Antibody Fv variants against a DUF1659 domain-containing protein

The target is a DUF1659 domain-containing protein from Eubacteriales: MAVMSTAKDSIMVVTLQVGLSQLGAPVLRQRSHANVVVAAPDQDVFDVANALYALQQYPVTEVRRDNRFELVNIA

The starting Fv, numbered sequentially along each chain: VH: QVQLVQSGAEVKKPGASVKVSCKASGYTFLAHTIEWVRQAPRQGLEWMGEIAPNIGVTRLNQKFKDRVTMTRDTSTSTVYMELSSLRSEDTAVYYCAREDQLGYFEYWGQGTLVTVSS VL: DIVMTQTPLSLSVTPGQPASISCRSSQSLVDDPGYNSLYWYLHKPGQPPQLLIYEASNRYSGVPDRFSGSGSGTDFTLKISRVEAEDVGVYYCMQKDADSATFGGGTKVEIK

The predicted pose of the binder on its target:
């Protein structure tokens, strides 16, 4: 194996629906949360995202995970 | 009516620790992240970090990461900020604030003066 | 780390005249839907800070309409169309990103 992928960071991005436009399209906002543990399972990230916004005014409509990697030549 | 009531002023010596409390009322405590912001004399506002009280997750300003601990007690609707290894430059008014889901800090505590002096 | 730079450091304003405060961020604050995580606060003497503007241009509930915010990306402006005595204090812009919040250095507004 000549190239190794090294995980650098993970960010959780939560999409909220805050209303509807005059044309009926969803009005969206995003909240980002850095320092997600790189090795954390996707289910745990999803559960934390929904827990953070539980009981709040605007519903969570999507949870996204953004991962960054460094590619290193080891051969 | 949303209220954040902080503990009283403190005088500490260098090297000590201080723990400031922020008791919340008038809303669902678990529903909102609590922010901590300080202001040293003749200085601007400085964000220290935050805690989500339902699950205890924190985000901390890297400047304070090794010296600050944020905790909560859900049975008393109270969050705590503890700053250790105090220095004279930690003399400041410390505020807690409730974050809205859109990221703004809309309700603030009255502030707690912490004085660090020999 | 995002750096927030406010100008000017202070303003001395005749009552009833306009004031303008600039805030510049070292990185774009716009999110994928096109909204900016930029906020304005007023810190009056003897009081905790109070929210004026969120998402760069939205007035918070109860904030007089003489306050307006504008800008996008890296350059933002707070305007007070007619400064009143109650507007005295220090104004701060703030950004909130994925791992932190950062305040600008503040702009002191006083009546001359």
């Amino acid at each position: 194996m000549a190239v190794m992928s090294t995980a650098k960071d993970s960010i959780m991005v939560v999409t909220l629906q805050v209303g509807l436009s005059q044309l009926g399209a969803p009005v969206l906002r995003q909240r980002s949360h850095a320092n997600v543990v790189v090795a954390a399972p996707d289910q745990d990230v999803f559960d934390v995202a929904n827990a953070l916004y539980a009981l709040q005014q605007y519903p969570v409509t999507e949870v996204r995970r953004d991962n960054r990697f460094e590619l290193v030549n080891i051969a | 009516q949303v209220q954040l009531v902080q503990s009283g002023a403190e005088v500490k010596k260098p090297g000590a620790s201080v723990k400031v409390s922020c008791k919340a009322s008038g809303y669902t405590f678990l529903a909102h992240t609590i922010e901590w912001v300080r202001q040293a004399p003749r200085q601007g506002l400085e964000w220290m970090g935050e805690i989500a009280p339902n699950i205890g997750v924190t985000r901390l300003n890297q400047k304070f990461k090794d010296r600050v601990t944020m905790t909560r007690d859900t049975s008393t609707s109270t969050v705590y900020m503890e700053l250790s290894s105090l220095r004279s430059e930690d003399t400041a008014v410390y505020y807690c604030a409730r974050e809205d889901q859109l990221g703004y800090f809309e309700y603030w505590g009255q502030g707690t003066l912490v004085t660090v002096s020999s | 780390d995002i750096v927030m730079t406010q100008t000017p450091l202070s303003l001395s304003v005749t009552p009833g005249q306009p004031a303008s405060i600039s805030c510049r961020s070292s990185q774009s604050l716009v999110d994928d839907p096109g909204y900016n995580s930029l906020y304005w606060y007023l810190h009056k003497p003897g009081q905790p800070p109070q929210l004026l503007i969120y998402e760069a241009s939205n007035r918070y509930s109860g904030v007089p309409d003489r306050f307006s915010g504008s800008g996008s990306g890296t350059d933002f402006t707070l305007k007070i169309s007619r400064v009143e005595a109650e507007d005295v204090g220090v104004y701060y812009c703030m950004q909130k990103d994925a791992d932190s919040a950062t305040f600008g250095g503040g702009t002191k507004v006083e009546i001359k």

All structures and binding effects described here are predicted by computation rather than measured in a laboratory.

Step 1. Q: Is the heavy-chain A31→L variant predicted to bind better than, worse than or the same as the starting design? A: Far worse. In CDR-H1, heavy-chain A31 rests against target L55 and makes a backbone hydrogen bond to target Q56. With leucine, the Fv cannot be placed reliably on the target, so the new contacts are unknown. A plausible reading is that the branched side chain does not fit where alanine's methyl group does. The starting design remains the running best.

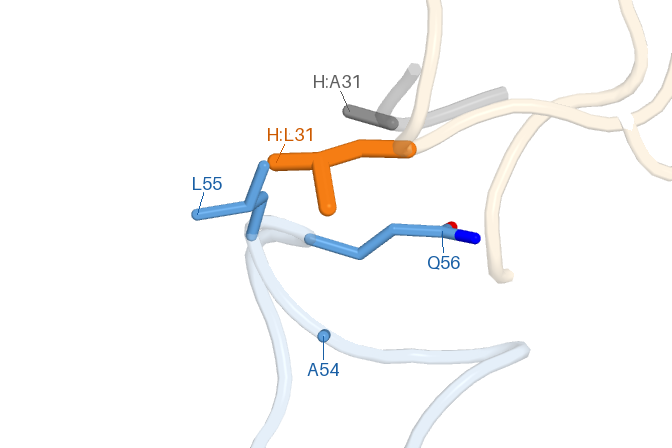
Heavy-chain A31→L laid onto the earlier design's pose, with the old side chain in gray, the new one in orange and target A54, L55 and Q56 in blue. In every panel, a dashed line is a polar contact in that particular model; the text follows the consensus of the predictions, so the two can differ.

Step 2. Q: Should I expect heavy-chain E99→D to boost binding? A: No, expect little change. The CDR-H3 glutamate forms a salt bridge with target R31, whereas aspartate, one carbon shorter, makes no lasting contact. Elsewhere, heavy-chain A31 exchanges its old contacts for packing on target Q56 and a backbone hydrogen bond with Q57. Heavy-chain H32 also meets target Q57, and light-chain A98 leaves target S32. The new contacts may offset the losses, or the salt bridge may be worth little. The glutamate stays.

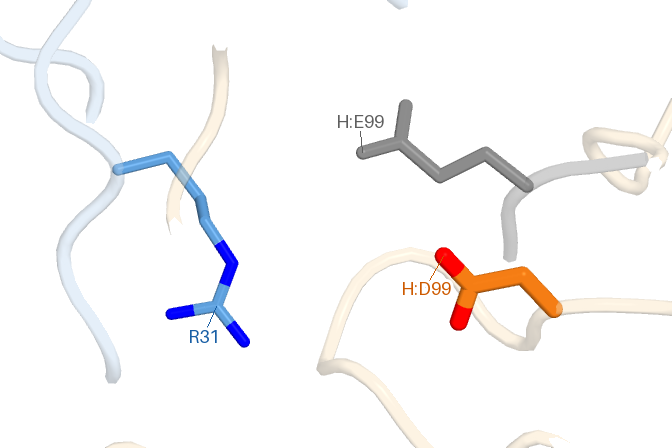
Heavy-chain E99→D, shown with target R31.

Step 3. Q: Does heavy-chain A31→Y affect how the Fv is predicted to bind? A: It seems to: modelled binding weakens. Alanine's contacts with target L55 and Q56 again give way to an uncertain binding geometry. Both larger residues do worse here, which suggests that a small one suits the site. Tyrosine costs less than leucine, however, so size cannot be the whole explanation. Alanine is retained.

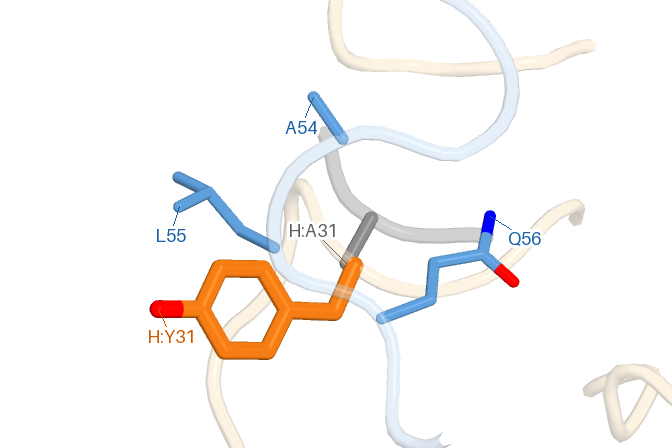
Heavy-chain A31→Y, shown with target A54, L55 and Q56.

Step 4. Q: Is predicted binding gained or reduced with light-chain P33→Y? A: Gained. The CDR-L1 proline lies against target L28 and Q30. Tyrosine keeps both contacts and also reaches target T15. Its broad aromatic ring probably covers more of the surface formed by these strands than the compact proline can. This variant becomes the running best.

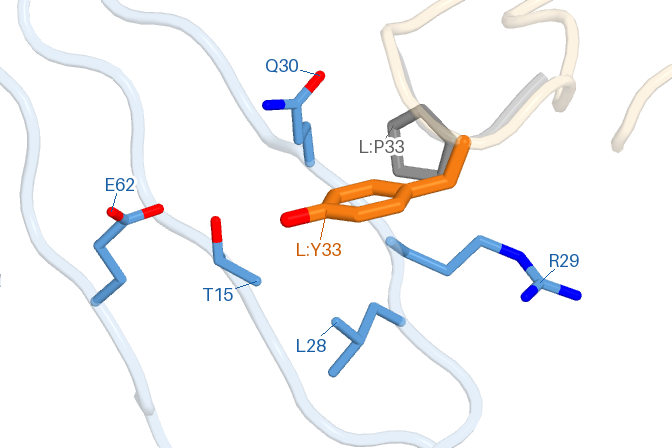
Light-chain P33→Y, shown with target T15, L28, R29, Q30 and E62.

Step 5. Q: How does light-chain D32→L alter the way the Fv recognises the target? A: Recognition is predicted to worsen. This CDR-L1 aspartate packs against target Q30, hydrogen-bonds to it through both backbone and side chain, and forms a salt bridge with target R64. Leucine preserves only the packing and the backbone bond. The likely cost is the carboxylate's polar interactions, which a hydrocarbon side chain cannot supply. The replacement is not kept.

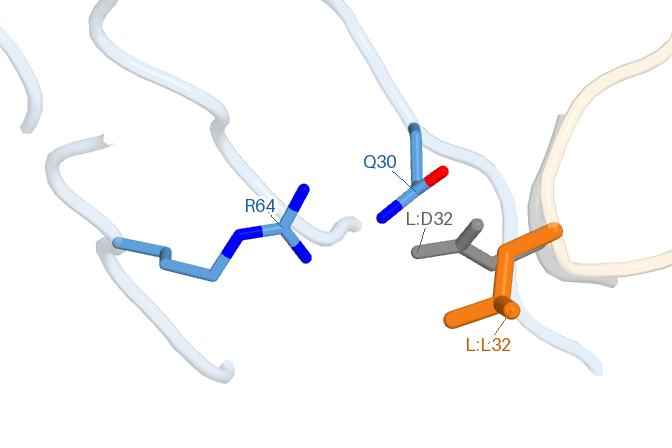
Light-chain D32→L, shown with target Q30 and R64.

Step 6. Q: Would heavy-chain E99→F together with heavy-chain Q101→L hurt the Fv's predicted grip on the target? A: Yes, it would greatly weaken computed binding. In CDR-H3, E99 pairs with target R31, while Q101 nestles among target L16, Y53, Q56 and Y58. The glutamine also hydrogen-bonds to the backbone of target Q57 and Y58, and through its own backbone to target R31. The variant yields no dependable model of the complex. Two nonpolar side chains probably cannot sustain this polar network, though neither replacement can be blamed separately. The running best stands.

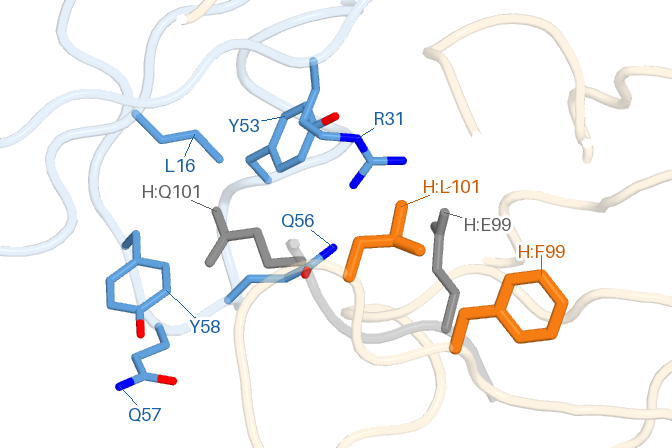
Heavy-chain E99→F and Q101→L laid onto the earlier design's pose, with target L16, R31, Y53, Q56, Q57 and Y58.

Step 7. Q: Is the variant with heavy-chain N54→H and V57→L predicted to bind better than, worse than or the same as the running best? A: Better. Both positions lie in CDR-H2. Histidine keeps asparagine's hydrogen bond to the backbone of target A51 and adds contact with target L55. Leucine reaches target L52, where valine had no consistent partner. Fuller coverage of this hydrophobic patch, on a helix and the loop after it, seems to outweigh the loss of the bond from heavy-chain A31 to target Q56. The gain belongs to the pair, and both are carried forward.

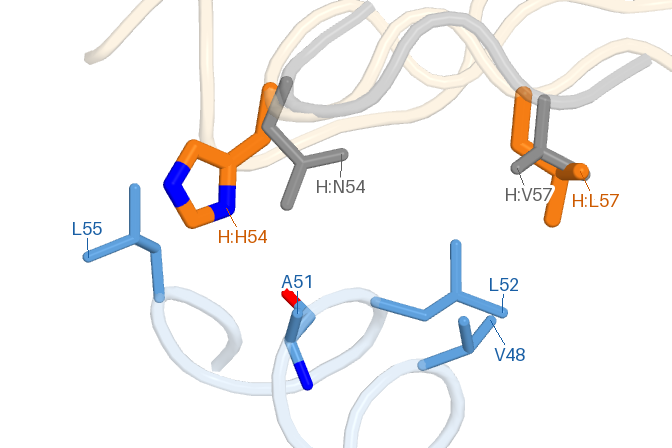
Heavy-chain N54→H and V57→L, shown with target V48, A51, L52 and L55.

Step 8. Q: Should I expect light-chain K96→N to boost binding? A: Yes, a boost is predicted. The CDR-L3 lysine holds a positive charge close to target R31, which is also positive. Neutral asparagine only grazes that arginine, and heavy-chain R59 loses a hydrogen bond to the backbone of target S32. Since no substantial contact is added, relief of charge repulsion is the likeliest explanation. The replacement joins the running best.

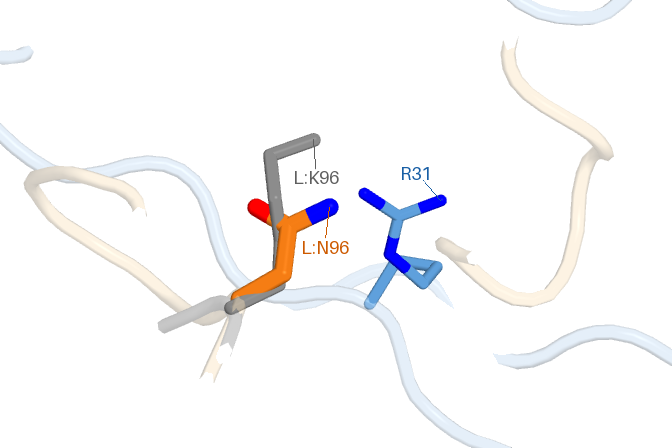
Light-chain K96→N, shown with target R31.

Step 9. Q: Does heavy-chain I55→M affect how the Fv is predicted to bind? A: It seems to: computed binding weakens. In the running best, this CDR-H2 isoleucine sits against target L52, while methionine contacts target A51 instead. Both side chains are hydrophobic, but the stiffer, branched isoleucine may fit the helix more snugly, and alanine offers less surface to bury than leucine. Isoleucine stays.

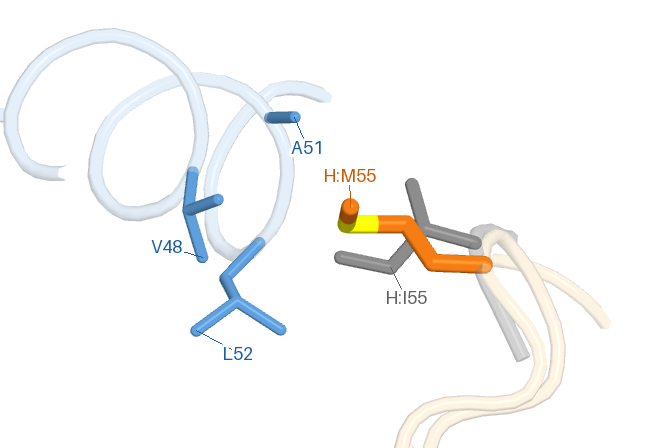
Heavy-chain I55→M, shown with target V48, A51 and L52.

Step 10. Q: Is predicted binding gained or reduced with heavy-chain L30→W plus light-chain D31→S? A: Sharply reduced. In CDR-H1, tryptophan contacts target L55 as leucine did, but heavy-chain H54 no longer does. In CDR-L1, aspartate had packed against target Q30 and hydrogen-bonded to its backbone. Serine makes no stable contact, and light-chain D32 loses its hydrogen bonds to target Q30 as well. New contacts from heavy-chain A31 and H32 to target Q56 apparently fail to compensate. Disturbance at either site could be responsible, and neither replacement is kept.

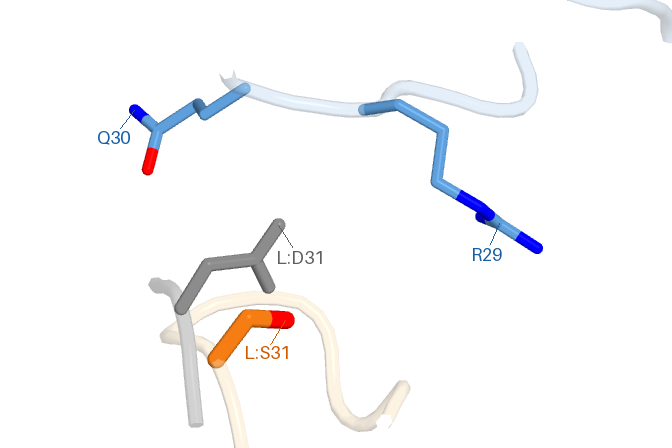
Light-chain D31→S, shown with target R29 and Q30.

Step 11. Q: How does heavy-chain L57→M alter the way the Fv recognises the target? A: Predicted recognition is essentially unchanged. Methionine leans on target L52 just as leucine does, although light-chain D99 loses a hydrogen bond to target N35. This CDR-H2 position seems to accept either hydrophobic side chain, perhaps because, unlike in step 9, the contact with target L52 survives. The running best keeps leucine.

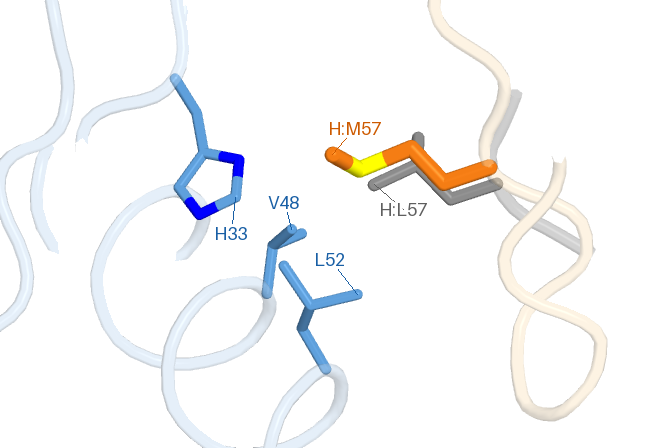
Heavy-chain L57→M, shown with target H33, V48 and L52.

Step 12. Q: Would light-chain D97→T hurt the Fv's predicted grip on the target? A: No, binding is expected to hold about steady. Aspartate and threonine both merely brush target S32, so this CDR-L3 side chain probably contributes little. The hydrogen bond from light-chain D99 to target N35 again disappears without evident cost. The running best is unchanged.

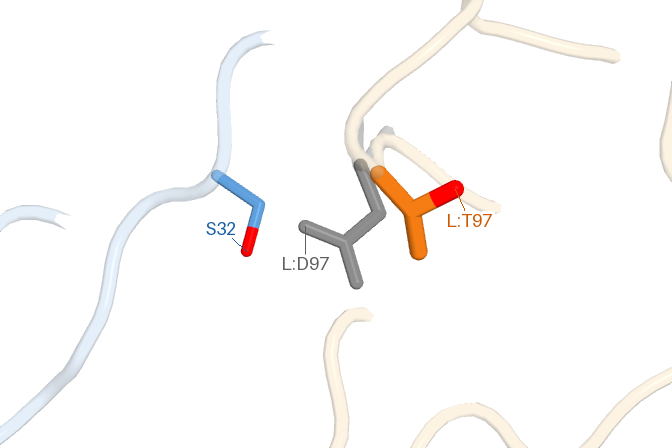
Light-chain D97→T, shown with target S32.

Step 13. Q: Is the light-chain D99→V variant predicted to bind better than, worse than or the same as the running best? A: About the same. At this CDR-L3 position, valine retains aspartate's packing against target A34 but gives up the hydrogen bond to target N35. That asparagine instead gains contact with heavy-chain L57 and a hydrogen bond from the backbone of heavy-chain T58, which may be an even exchange. Aspartate remains.

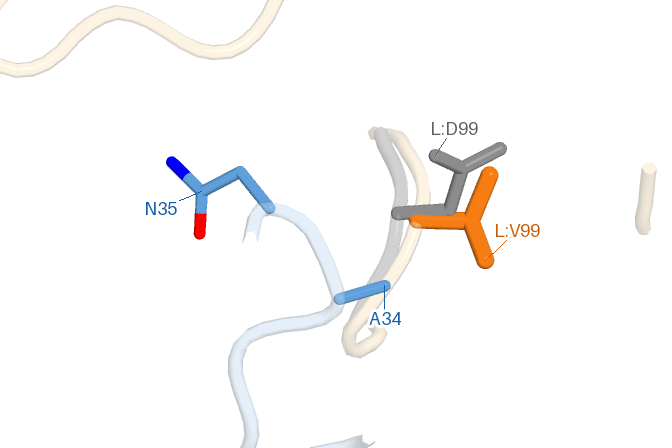
Light-chain D99→V, shown with target A34 and N35.

Step 14. Q: Should I expect heavy-chain T33→D to boost binding? A: No, expect a decline. Either residue at this CDR-H1 position makes only glancing contact with target Q56, so the contacts do not explain the result. One possibility is that a charge partly shielded from water, with no partner, carries a penalty. Threonine is retained.

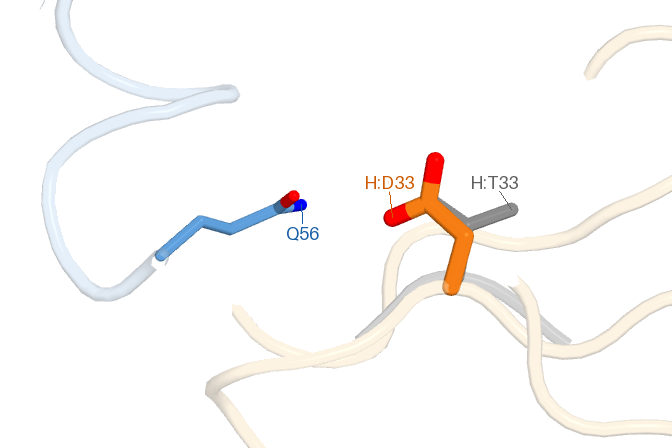
Heavy-chain T33→D, shown with target Q56.

Step 15. Q: With the replacements from steps 7 and 8 now present, does light-chain D32→L affect predicted binding? A: It seems to: modelled binding weakens, as in step 5. Leucine keeps only the backbone hydrogen bond to target Q30, losing the packing, the side-chain hydrogen bond and the salt bridge with target R64. The same result in two backgrounds supports a preference for aspartate, which stays.

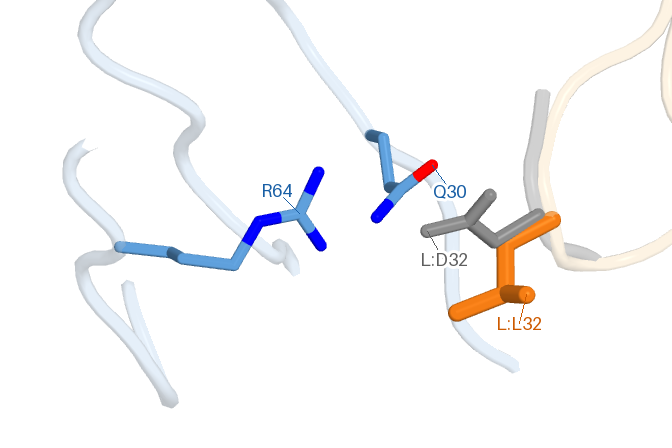
Light-chain D32→L in step 15, shown with target Q30 and R64.

Step 16. Q: Is predicted binding gained or reduced with heavy-chain A52→F? A: Reduced. This CDR-H2 alanine scarcely reaches target L52, whereas phenylalanine presses on both A51 and L52 of the target. Heavy-chain A31 also regains its backbone bond to target Q56, but heavy-chain I55 loses contact with target L52. The ring may displace a better-fitting neighbour, echoing the contact lost in step 9. The replacement is not kept.

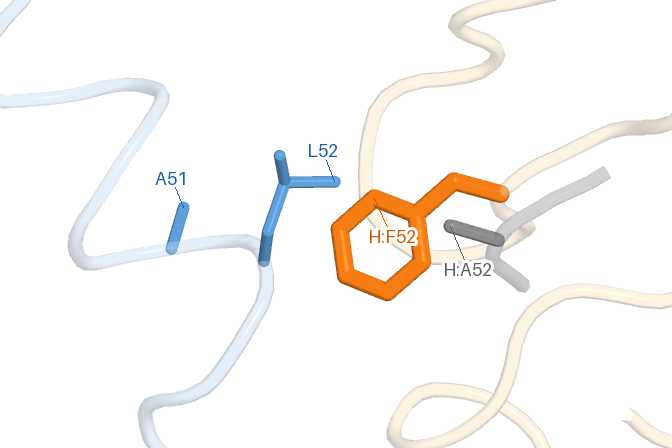
Heavy-chain A52→F, shown with target A51 and L52.

The best design overall comes from step 8 and carries heavy-chain N54→H and V57→L with light-chain P33→Y and K96→N. It is predicted to bind far better than the starting Fv, and its interface is modelled with moderate confidence.

Its sequence: VH: QVQLVQSGAEVKKPGASVKVSCKASGYTFLAHTIEWVRQAPRQGLEWMGEIAPHIGLTRLNQKFKDRVTMTRDTSTSTVYMELSSLRSEDTAVYYCAREDQLGYFEYWGQGTLVTVSS VL: DIVMTQTPLSLSVTPGQPASISCRSSQSLVDDYGYNSLYWYLHKPGQPPQLLIYEASNRYSGVPDRFSGSGSGTDFTLKISRVEAEDVGVYYCMQNDADSATFGGGTKVEIK

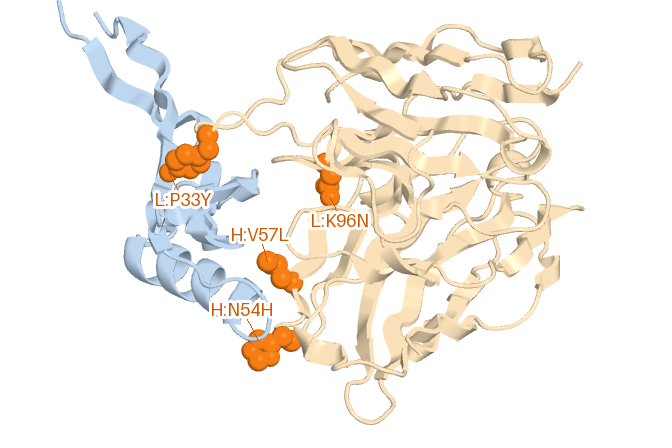
The whole final complex, with the target in pale blue, the Fv in pale orange and the side chains that differ from the start as orange spheres.

On the target's hydrophobic patch around L52 and L55, the predictions favor close packing without crowding. That means isoleucine at heavy-chain 55, histidine at 54 together with leucine or methionine at 57, and alanine at 31 and 52. Along the target's strands, they favor tyrosine at light-chain 33, aspartate at light-chain 32 to engage target Q30 and R64, and neutral asparagine at light-chain 96 beside target R31. Heavy-chain Q101 and light-chain D31 make polar contacts that look worth preserving, although neither is replaced alone. Heavy-chain L102 and light-chain Y35 and E55 surround target R29 and remain untested.

The predictions tolerate aspartate at heavy-chain 99, threonine at light-chain 97 and valine at light-chain 99. They argue against bulk at heavy-chain 31 or 52, methionine at heavy-chain 55, aspartate at heavy-chain 33 and lysine at light-chain 96. They also disfavor leucine at light-chain 32, pairing heavy-chain L30→W with light-chain D31→S, and making heavy-chain 99 and 101 both nonpolar.